Side-chain replacements in an antibody Fv against UPF0301 protein AMK74_04885

Target, the Nitrospirota UPF0301 protein AMK74_04885 or one domain of it: MNNIDIGNLTNTFLIAVPGLRDPSFARSVVLICDHSKDGAFGLVINRLLLSSFIPLSSSFDIKECKIDIPVYYGGPVKPEQGYVLFASRHDYYPSIKIHDNLILTTAKEILTDISIGKGPEKFLFILGFSGWAPGQLERELMEDSWLIAPSDNRIIFDTPVNERWTATADLIGVDLKRVICRRGSV

Starting Fv: VH: EVQLVESGGGLIQPGGSLRLSCSASEFTLSDYYMTWVRQAPGKGLEWVSIIDDYGVIDYADSVKGRFSISRDDSRNTLYLQMNSLRAEDTAVYYCARATPSDDGYPGYSAFDIWGQGTMVTVSS VL: QSALTQPPSASGSPGQSVTISCTGTRSDVGYFNFVSWYQQHPGKAPKLIISEVSKRPSGVPARFSGSKSGNRASLTVSGLQTEDEADYYCSSFDVDKYHWVFGTGTKVTVL

Here is the predicted structure of the unmutated complex.
């Protein structure tokens, strides 16, 4: 991205710098799903949430699927709210198209479809989200808390969870052990 | 064998300074979270300080401003500089290595390797 | 600095089971599965017995097991043996304070 519009980072990764100490975001990779003047909505893609944190009354009926699927921590807001991030041509309502091959849905039937072999092959099931108030993300960028990288479906779906933080930095030629280089505008 | 060995403990008067060392064998210190944990005589374990594999440092509130953690990668050695020592700092000081977690949340794991400790006594 | 709450002591006869509780808050024990347990014999360094709530490191006997429910973790020592007499500490990472916290410790006595 030669000219970064810090007012619209939809479909980018935010990469937490090593010194970011907010416990919700330390060493995280956040996919920005929507960003406007009204704020931003994102999902952490590199943290797993163990069964002890999965609410019995979540917006998805995980127990009825009879599939042992990983559950991701999307962020600290509304930890009972479920999302499925997937790459396919399947249609679910409601959904947000992040880009042509990356879709976010809250439709409960997607897990049922996955359990019977009718759903998308590549997906993440995510609880909770990351939210920024108007102007907040832009201020955090000015404070050098985040690096910006283009989204990449291979990192979201194919890269091991514990490798995603360094893999996203590699997209922009940054070695996180050597301190932060340029954020996406050079 | 993977080992941690502390040294530098001793008797010191209140207000004094002391530097602890922790030598690591058979692993690279800078690839791990390294920590200091102390135990006052007859008491439980208390976390003191951490330096992570990216060099990010933190301290327990009880020692902030008085203690300084550092490492020397060429010597594979962790340090704890203790200034303005108080009687309540009397303890066995352990260094410990933290393992990565399996669930993708880096740096939030257990202490799998401990040294044998070095005794610091602060007494007038 | 807050500590995780453990009973000060527990006891059992050889062959019995002993369970030690470790009670914290949502920001430490209750947040992620970062609970670990340490055994400490007198004059010795702590030894890791359980990591990530229930995982046993190589070389730790199968009679040691861990579990968690909400803000409370438990260590169970089944088939108690005389060498299990030691102090036991739980630990977790506190995500709000960004630091480690240890339990108050439990002395296990084998009768």
């Amino acid at each position: 991205m030669n000219n970064i519009d810090i007012g619209n980072l939809t479909n980018t990764f935010l990469i937490a710098v090593p010194g970011l100490r907010d416990p919700s975001f330390a060493r995280s990779v956040v996919l920005i799903c929507d960003h406007s003047k009204d704020g931003a909505f994102g999902l952490v893609i590199n943290r797993l949430l163990l069964s002890s944190f999965i609410p019995l009354s979540s917006s998805f009926d995980i127990k009825e699927c009879k599939i042992d699927i990983p559950v991701y921590y999307g962020g600290p807001v509304k930890p009972e709210q479920g999302y499925v991030l997937f790459a396919s041509r399947h249609d679910y309502y409601p959904s947000i198209k992040i880009h042509d091959n990356l879709i976010l849905t809250t439709a409960k039937e997607i897990l049922t479809d996955i359990s019977i072999g009718k759903g998308p092959e590549k997906f993440l099931f995510i609880l909770g989200f990351s939210g920024w108030a108007p102007g907040q993300l832009e201020r955090e960028l000015m404070e050098d808390s985040w690096l910006i990288a283009p989204s990449d479906n291979r990192i979201i779906f194919d890269t091991p969870v514990n490798e995603r933080w360094t893999a996203t930095a590699d997209l922009i030629g940054v070695d996180l052990k050597r301190v932060i280089c340029r954020r996406g505008s050079v | 064998e993977v080992q941690l060995v502390e040294s530098g403990g001793g008797l010191i008067q209140p207000g004094g300074s002391l530097r602890l060392s922790c030598s690591a064998s058979e692993f690279t210190l800078s690839d791990y979270y390294m920590t200091w944990v102390r135990q006052a005589p007859g008491k439980g374990l208390e976390w003191v300080s951490i330096i992570d594999d990216y060099g990010v440092i933190d301290y327990a509130d009880s020692v902030k401003g008085r203690f300084s953690i550092s490492r020397d990668d060429s010597r594979n050695t962790l340090y704890l500089q203790m200034n303005s020592l108080r009687a309540e700092d009397t303890a066995v000081y352990y260094c410990a290595r933290a393992t990565p977690s399996d669930d993708g949340y880096p740096g939030y794991s257990a202490f799998d390797i401990w040294g044998q400790g070095t005794m610091v006594t602060v007494s007038s | 600095q807050s500590a995780l709450t453990q009973p000060p002591s527990a006891s059992g006869s050889p062959g019995q089971s002993v369970t030690i509780s470790c009670t914290g808050t949502r920001s430490d024990v209750g947040y992620f599965n970062f609970v670990s347990w340490y055994q400490q014999h007198p004059g010795k360094a702590p030894k890791l017995i359980i990591s990530e709530v229930s995982k046993r490191p190589s070389g730790v006997p199968a009679r040691f097991s861990g579990s968690k429910s909400g803000n409370r973790a438990s260590l169970t020592v089944s088939g108690l043996q005389t060498e299990d007499e030691a102090d036991y500490y739980c630990s977790s990472f506190d995500v709000d304070k960004y630091h480690w916290v240890f339990g108050t410790g439990t002395k296990v006595t084998v009768l």

HC and LC mark heavy- and light-chain residues, numbered sequentially along each chain. All structures and effects are computed, and none has been checked by experiment.

The site is mostly loops, with a helical edge. CDR-H2 faces target R21, R27 and K177, along with nonpolar P18, W165 and L176. CDR-H3 and CDR-L1 lie along target R47 to L50, and CDR-L3 sits by target R21 and A26. Each mutant is compared with the incumbent, the best design so far.

1. HC Y105E replaces a CDR-H3 tyrosine that rests against target R47 and hydrogen-bonds to the backbone of target P23. It is expected to hurt. Glutamate forms a salt bridge with R47 but loses P23, and the charge pair apparently cannot make up for the ring.

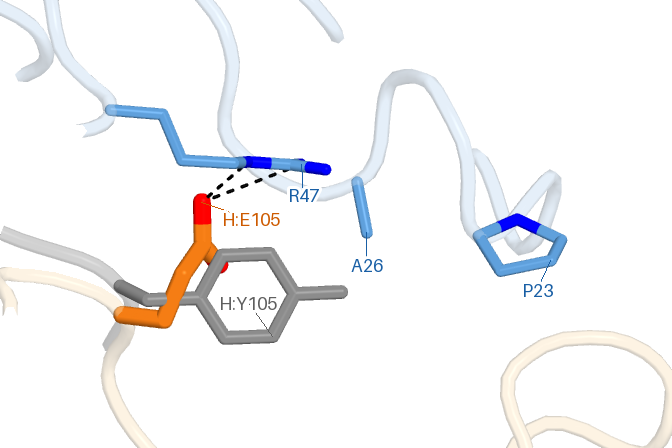
HC Y105E beside target P23, A26 and R47, with the old side chain gray, the new one orange and target residues blue. Each close-up shows one of several predicted models, with close polar atoms joined by dashes; only those that persist from model to model count as bonds in the text.

2. HC P106D changes a CDR-H3 proline with no stable target contact, while LC N33F removes an asparagine that touches target L50 and hydrogen-bonds to target S52. The pair is predicted to destabilize the complex. No reliable binding mode emerges, so neither replacement can be singled out.

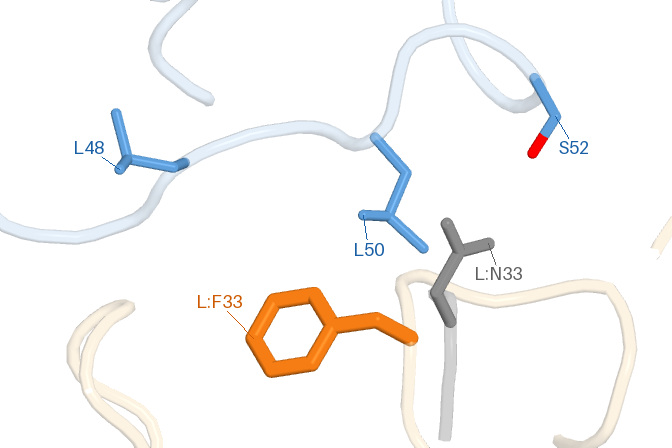
LC N33F with target L48, L50 and S52.

3. LC Y98M exchanges the CDR-L3 ring lying against target R21 and A26. No real change is predicted, and the starting design remains the incumbent. Methionine meets target P23 instead, perhaps trading one modest contact for another.

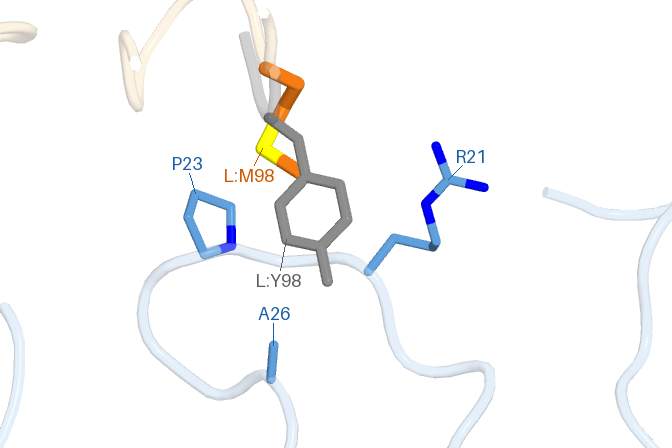
LC Y98M with target R21, P23 and A26.

4. HC D53Y replaces an aspartate that forms a salt bridge with target R27 and a backbone hydrogen bond to target K177. This is expected to hurt badly. The modelled placement becomes uncertain, plausibly because a bulky neutral ring cannot balance the arginine's charge.

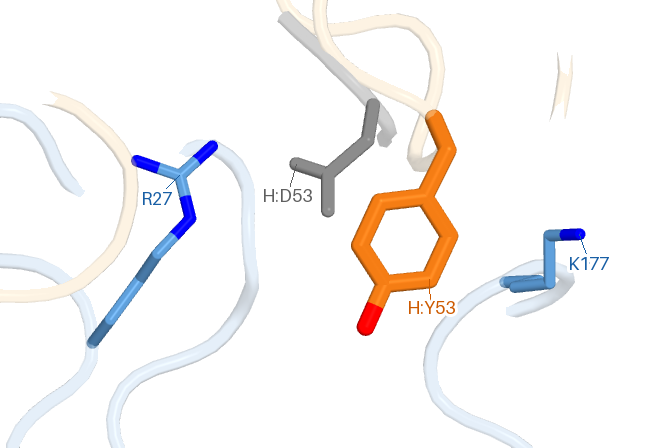
HC D53Y with target R27 and K177.

5. HC D53Q neutralizes the same partner of target R27, and LC F32L shrinks a ring that leans on target L49. Together they are predicted to destabilize the complex, leaving no dependable geometry. Lost charge would fit mutant 4, but the smaller LC side chain may also contribute.

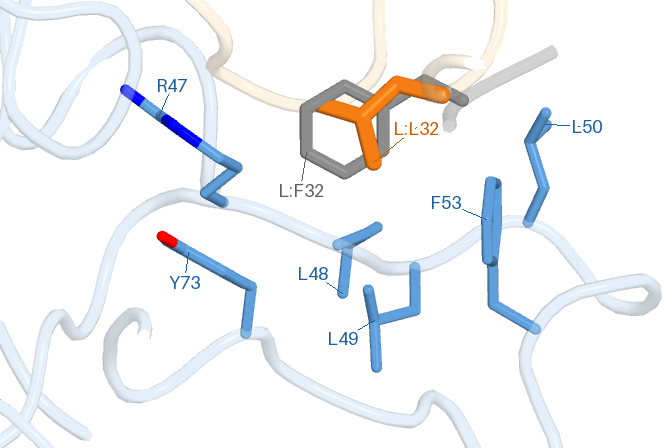
LC F32L with target R47 to L50, F53 and Y73.

6. HC Y54F takes the hydroxyl from a ring nestled among target P18, R27, W165, L176 and K177; HC D103K reverses a charge next to target L48. The combination is expected to hurt, and its arrangement is unresolved. Lysine could be repelled by nearby target R47, though the missing hydroxyl may matter too.

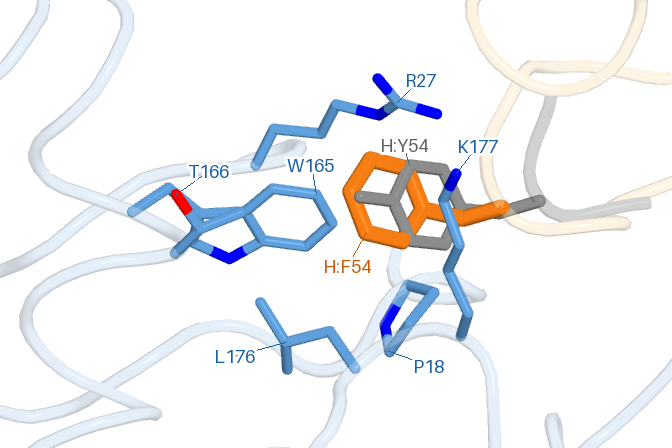
HC Y54F with target P18, R27, W165, L176 and K177.

7. HC D103S shortens and neutralizes the aspartate against target L48. The predicted effect is negligible, so it is not kept. Serine only grazes L48, suggesting that the acid contributes little in this design.

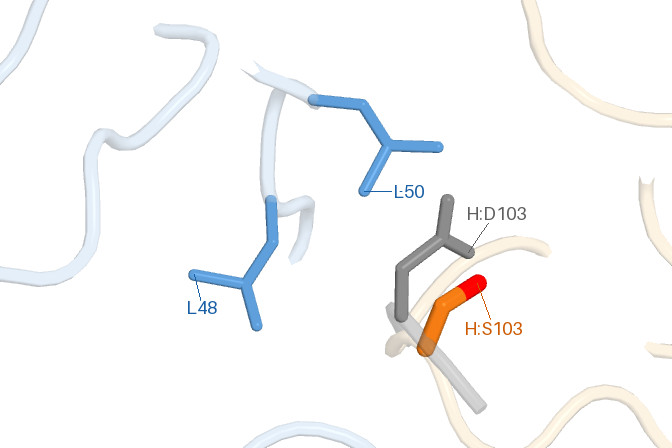
HC D103S with target L48 and L50.

8. LC F32W enlarges the ring on target L49, and LC Y98M again replaces the tyrosine by target R21 and A26. The pair is predicted to stabilize the complex and becomes the incumbent. Tryptophan spans target R47, L49 and Y73, while methionine touches target R21 and P23. Since LC Y98M alone was neutral, the indole's broader coverage is the likelier cause, although it is never tried separately.

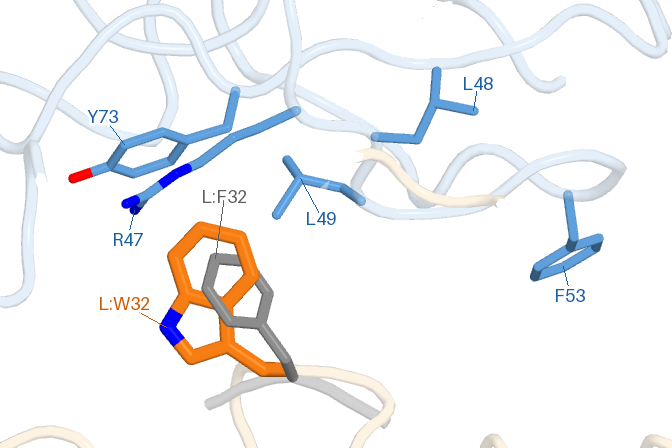
LC F32W with target R47, L48, L49, F53 and Y73.

9. HC Y33G strips away a CDR-H1 side chain that lies against target R27 and hydrogen-bonds to it. This is expected to help greatly, and it is carried forward. Glycine makes no lasting contact, but the surroundings reorganize. HC D31 gains a salt bridge with target K177, and HC S101 and D102 gain backbone hydrogen bonds to target N162. Backbone bonds from HC S30 and D53 to K177, and from HC D103 to target L48, disappear. Despite its own contacts, the tyrosine may have kept the loops from seating well.

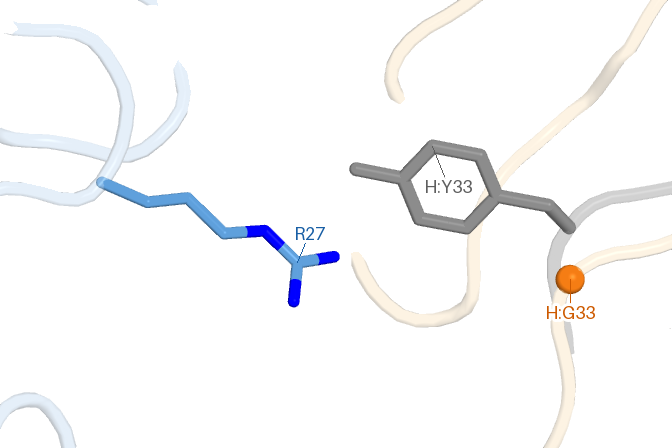
HC Y33G with target R27.

10. HC P106Q replaces a proline that now brushes target R27, and LC N33S shortens an asparagine skimming target L48 to L50. The prediction is strong destabilization. Serine rests on L50 and glutamine finds no steady partner. The Fv shifts, losing its hydrogen bonds to target N162 and the contact between HC D103 and target R47. Proline may hold CDR-H3 in shape, but here, as in mutant 2, both positions change together.

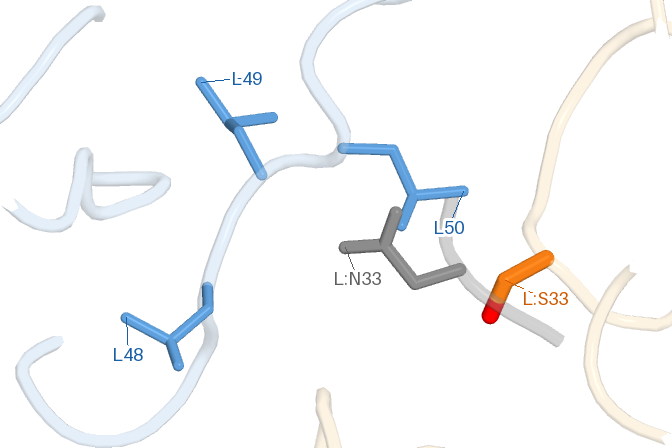
LC N33S with target L48, L49 and L50.

11. HC G104D adds a side chain where the CDR-H3 backbone hydrogen-bonds to that of target N46; LC D96E lengthens an acid just within reach of target P23. These are expected to hurt severely. The new aspartate only skims target N46, V161 and N162, and the glutamate loses touch. Again the Fv moves, giving up the N162 bonds and HC D103's contact with target R47. A close backbone approach may need glycine, though the LC replacement cannot be excluded.

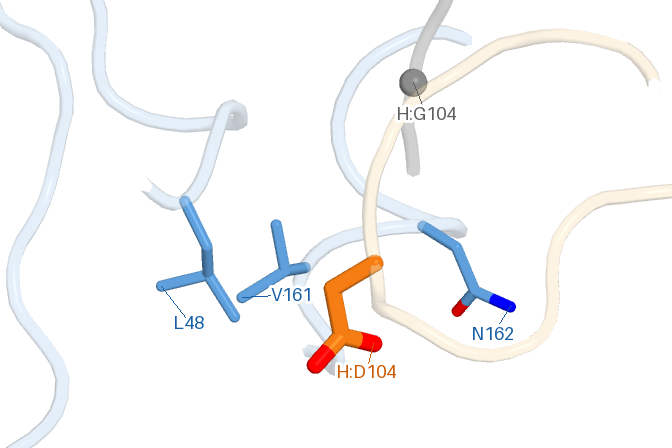
HC G104D with target L48, V161 and N162, the old binder overlaid on the new pose.

12. HC A98G removes a methyl group at the base of CDR-H3, with no consistent target contact. Stabilization is predicted, making this the incumbent. Glycine does not reach the target either, and the backbone bond between HC D102 and target N162 is lost. The contacts do not explain the gain; added loop freedom is one possibility.

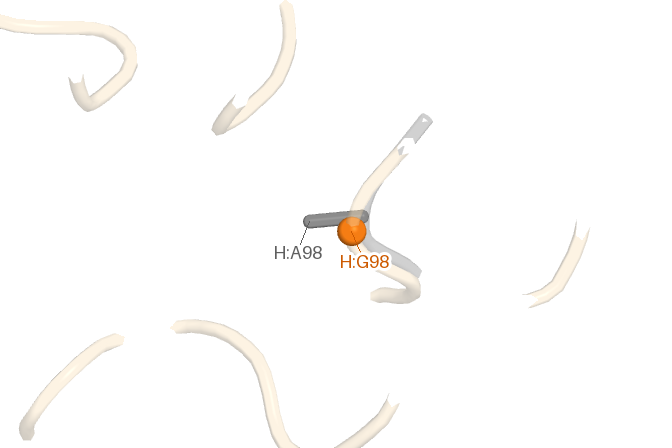
HC A98G, with no target residue close enough to draw.

13. HC D53Y revisits the salt bridge to target R27, alongside LC Y31L, which replaces a ring now against target L49 and Y73. The mutant is predicted to destabilize the complex markedly. The new tyrosine lies on target K177 without the R27 charge pair, and leucine keeps only L49. HC P106 gains a backbone bond to R27, but HC S101 releases target N162, and HC D103 lets go of target R47 and the L48 backbone. Mutant 4 makes the lost aspartate the main suspect.

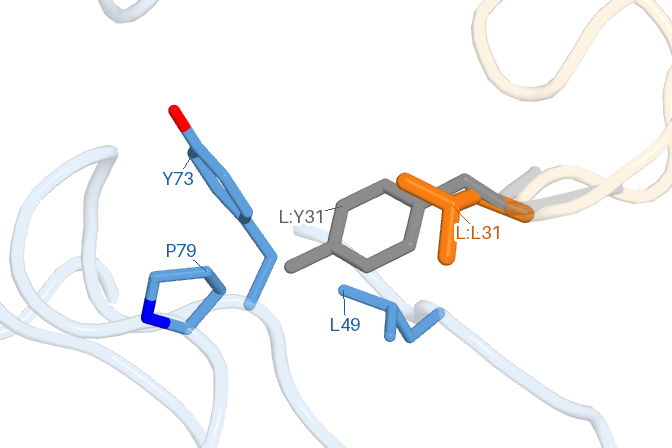
LC Y31L with target L49, Y73 and P79.

14. HC Y105F removes the hydroxyl from a ring now set against target A26, R27 and R47. It is expected neither to help nor to hurt, and the incumbent stays. Phenylalanine keeps the same partners, which, with mutant 1, suggests that the ring is what counts.

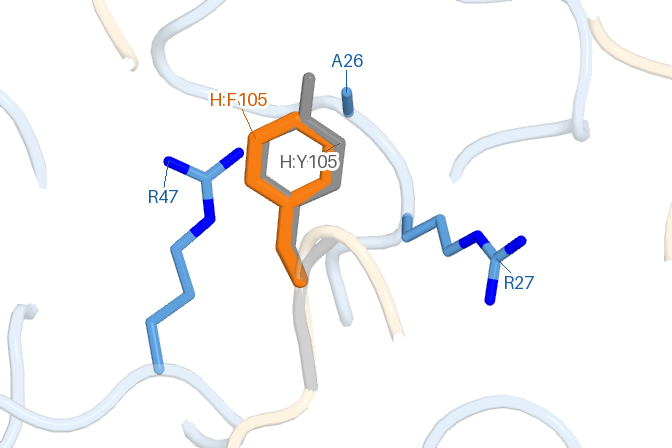
HC Y105F with target A26, R27 and R47.

15. LC Y31L, alone this time, replaces the tyrosine on target L49 and Y73. Predicted stability is essentially unchanged, and tyrosine is retained. Leucine makes only glancing contact with target L49 and L50, so this ring seems dispensable. That points more firmly to HC D53Y as the problem in mutant 13.

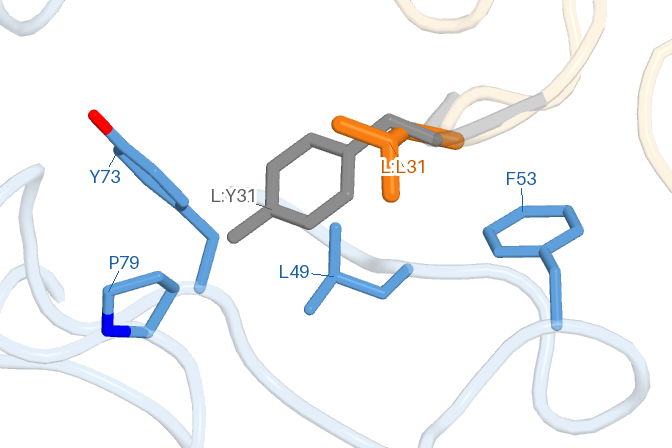
LC Y31L with target L49, F53, Y73 and P79.

The best design is mutant 12, carrying HC Y33G, HC A98G, LC F32W and LC Y98M. Its modelled interface is confident, and it is predicted to bind far better than the start.

Final Fv: VH: EVQLVESGGGLIQPGGSLRLSCSASEFTLSDYGMTWVRQAPGKGLEWVSIIDDYGVIDYADSVKGRFSISRDDSRNTLYLQMNSLRAEDTAVYYCARGTPSDDGYPGYSAFDIWGQGTMVTVSS VL: QSALTQPPSASGSPGQSVTISCTGTRSDVGYWNFVSWYQQHPGKAPKLIISEVSKRPSGVPARFSGSKSGNRASLTVSGLQTEDEADYYCSSFDVDKMHWVFGTGTKVTVL

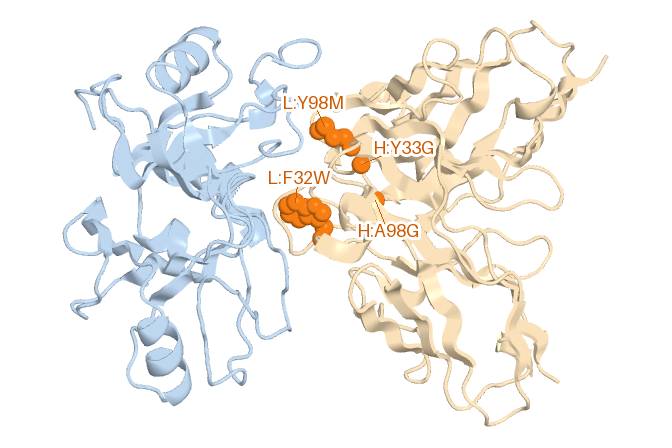
The final complex, with the target pale blue, the binder pale orange and side chains that differ from the start as orange spheres.

The predictions favor acids facing the target's basic residues: HC D52 and D53 at R27, HC D58 at R21 and HC D31 at K177, with only D53 probed directly. They also favor broad rings, namely LC W32 across target R47, L49 and Y73, and tyrosine or phenylalanine at HC 105. HC Y54 fills the patch by target W165 and L176 and is worth keeping. Glycine is preferred at HC 33 and 98, probably for room and flexibility, while LC 31 and 98 tolerate leucine and methionine respectively.

Avoid tyrosine at HC 33 or 53 and glutamate at HC 105. On the weaker evidence of paired replacements, avoid lysine at HC 103 and preserve HC G104, HC P106 and LC N33, which lie where the Fv follows the target backbone from N46 to L49.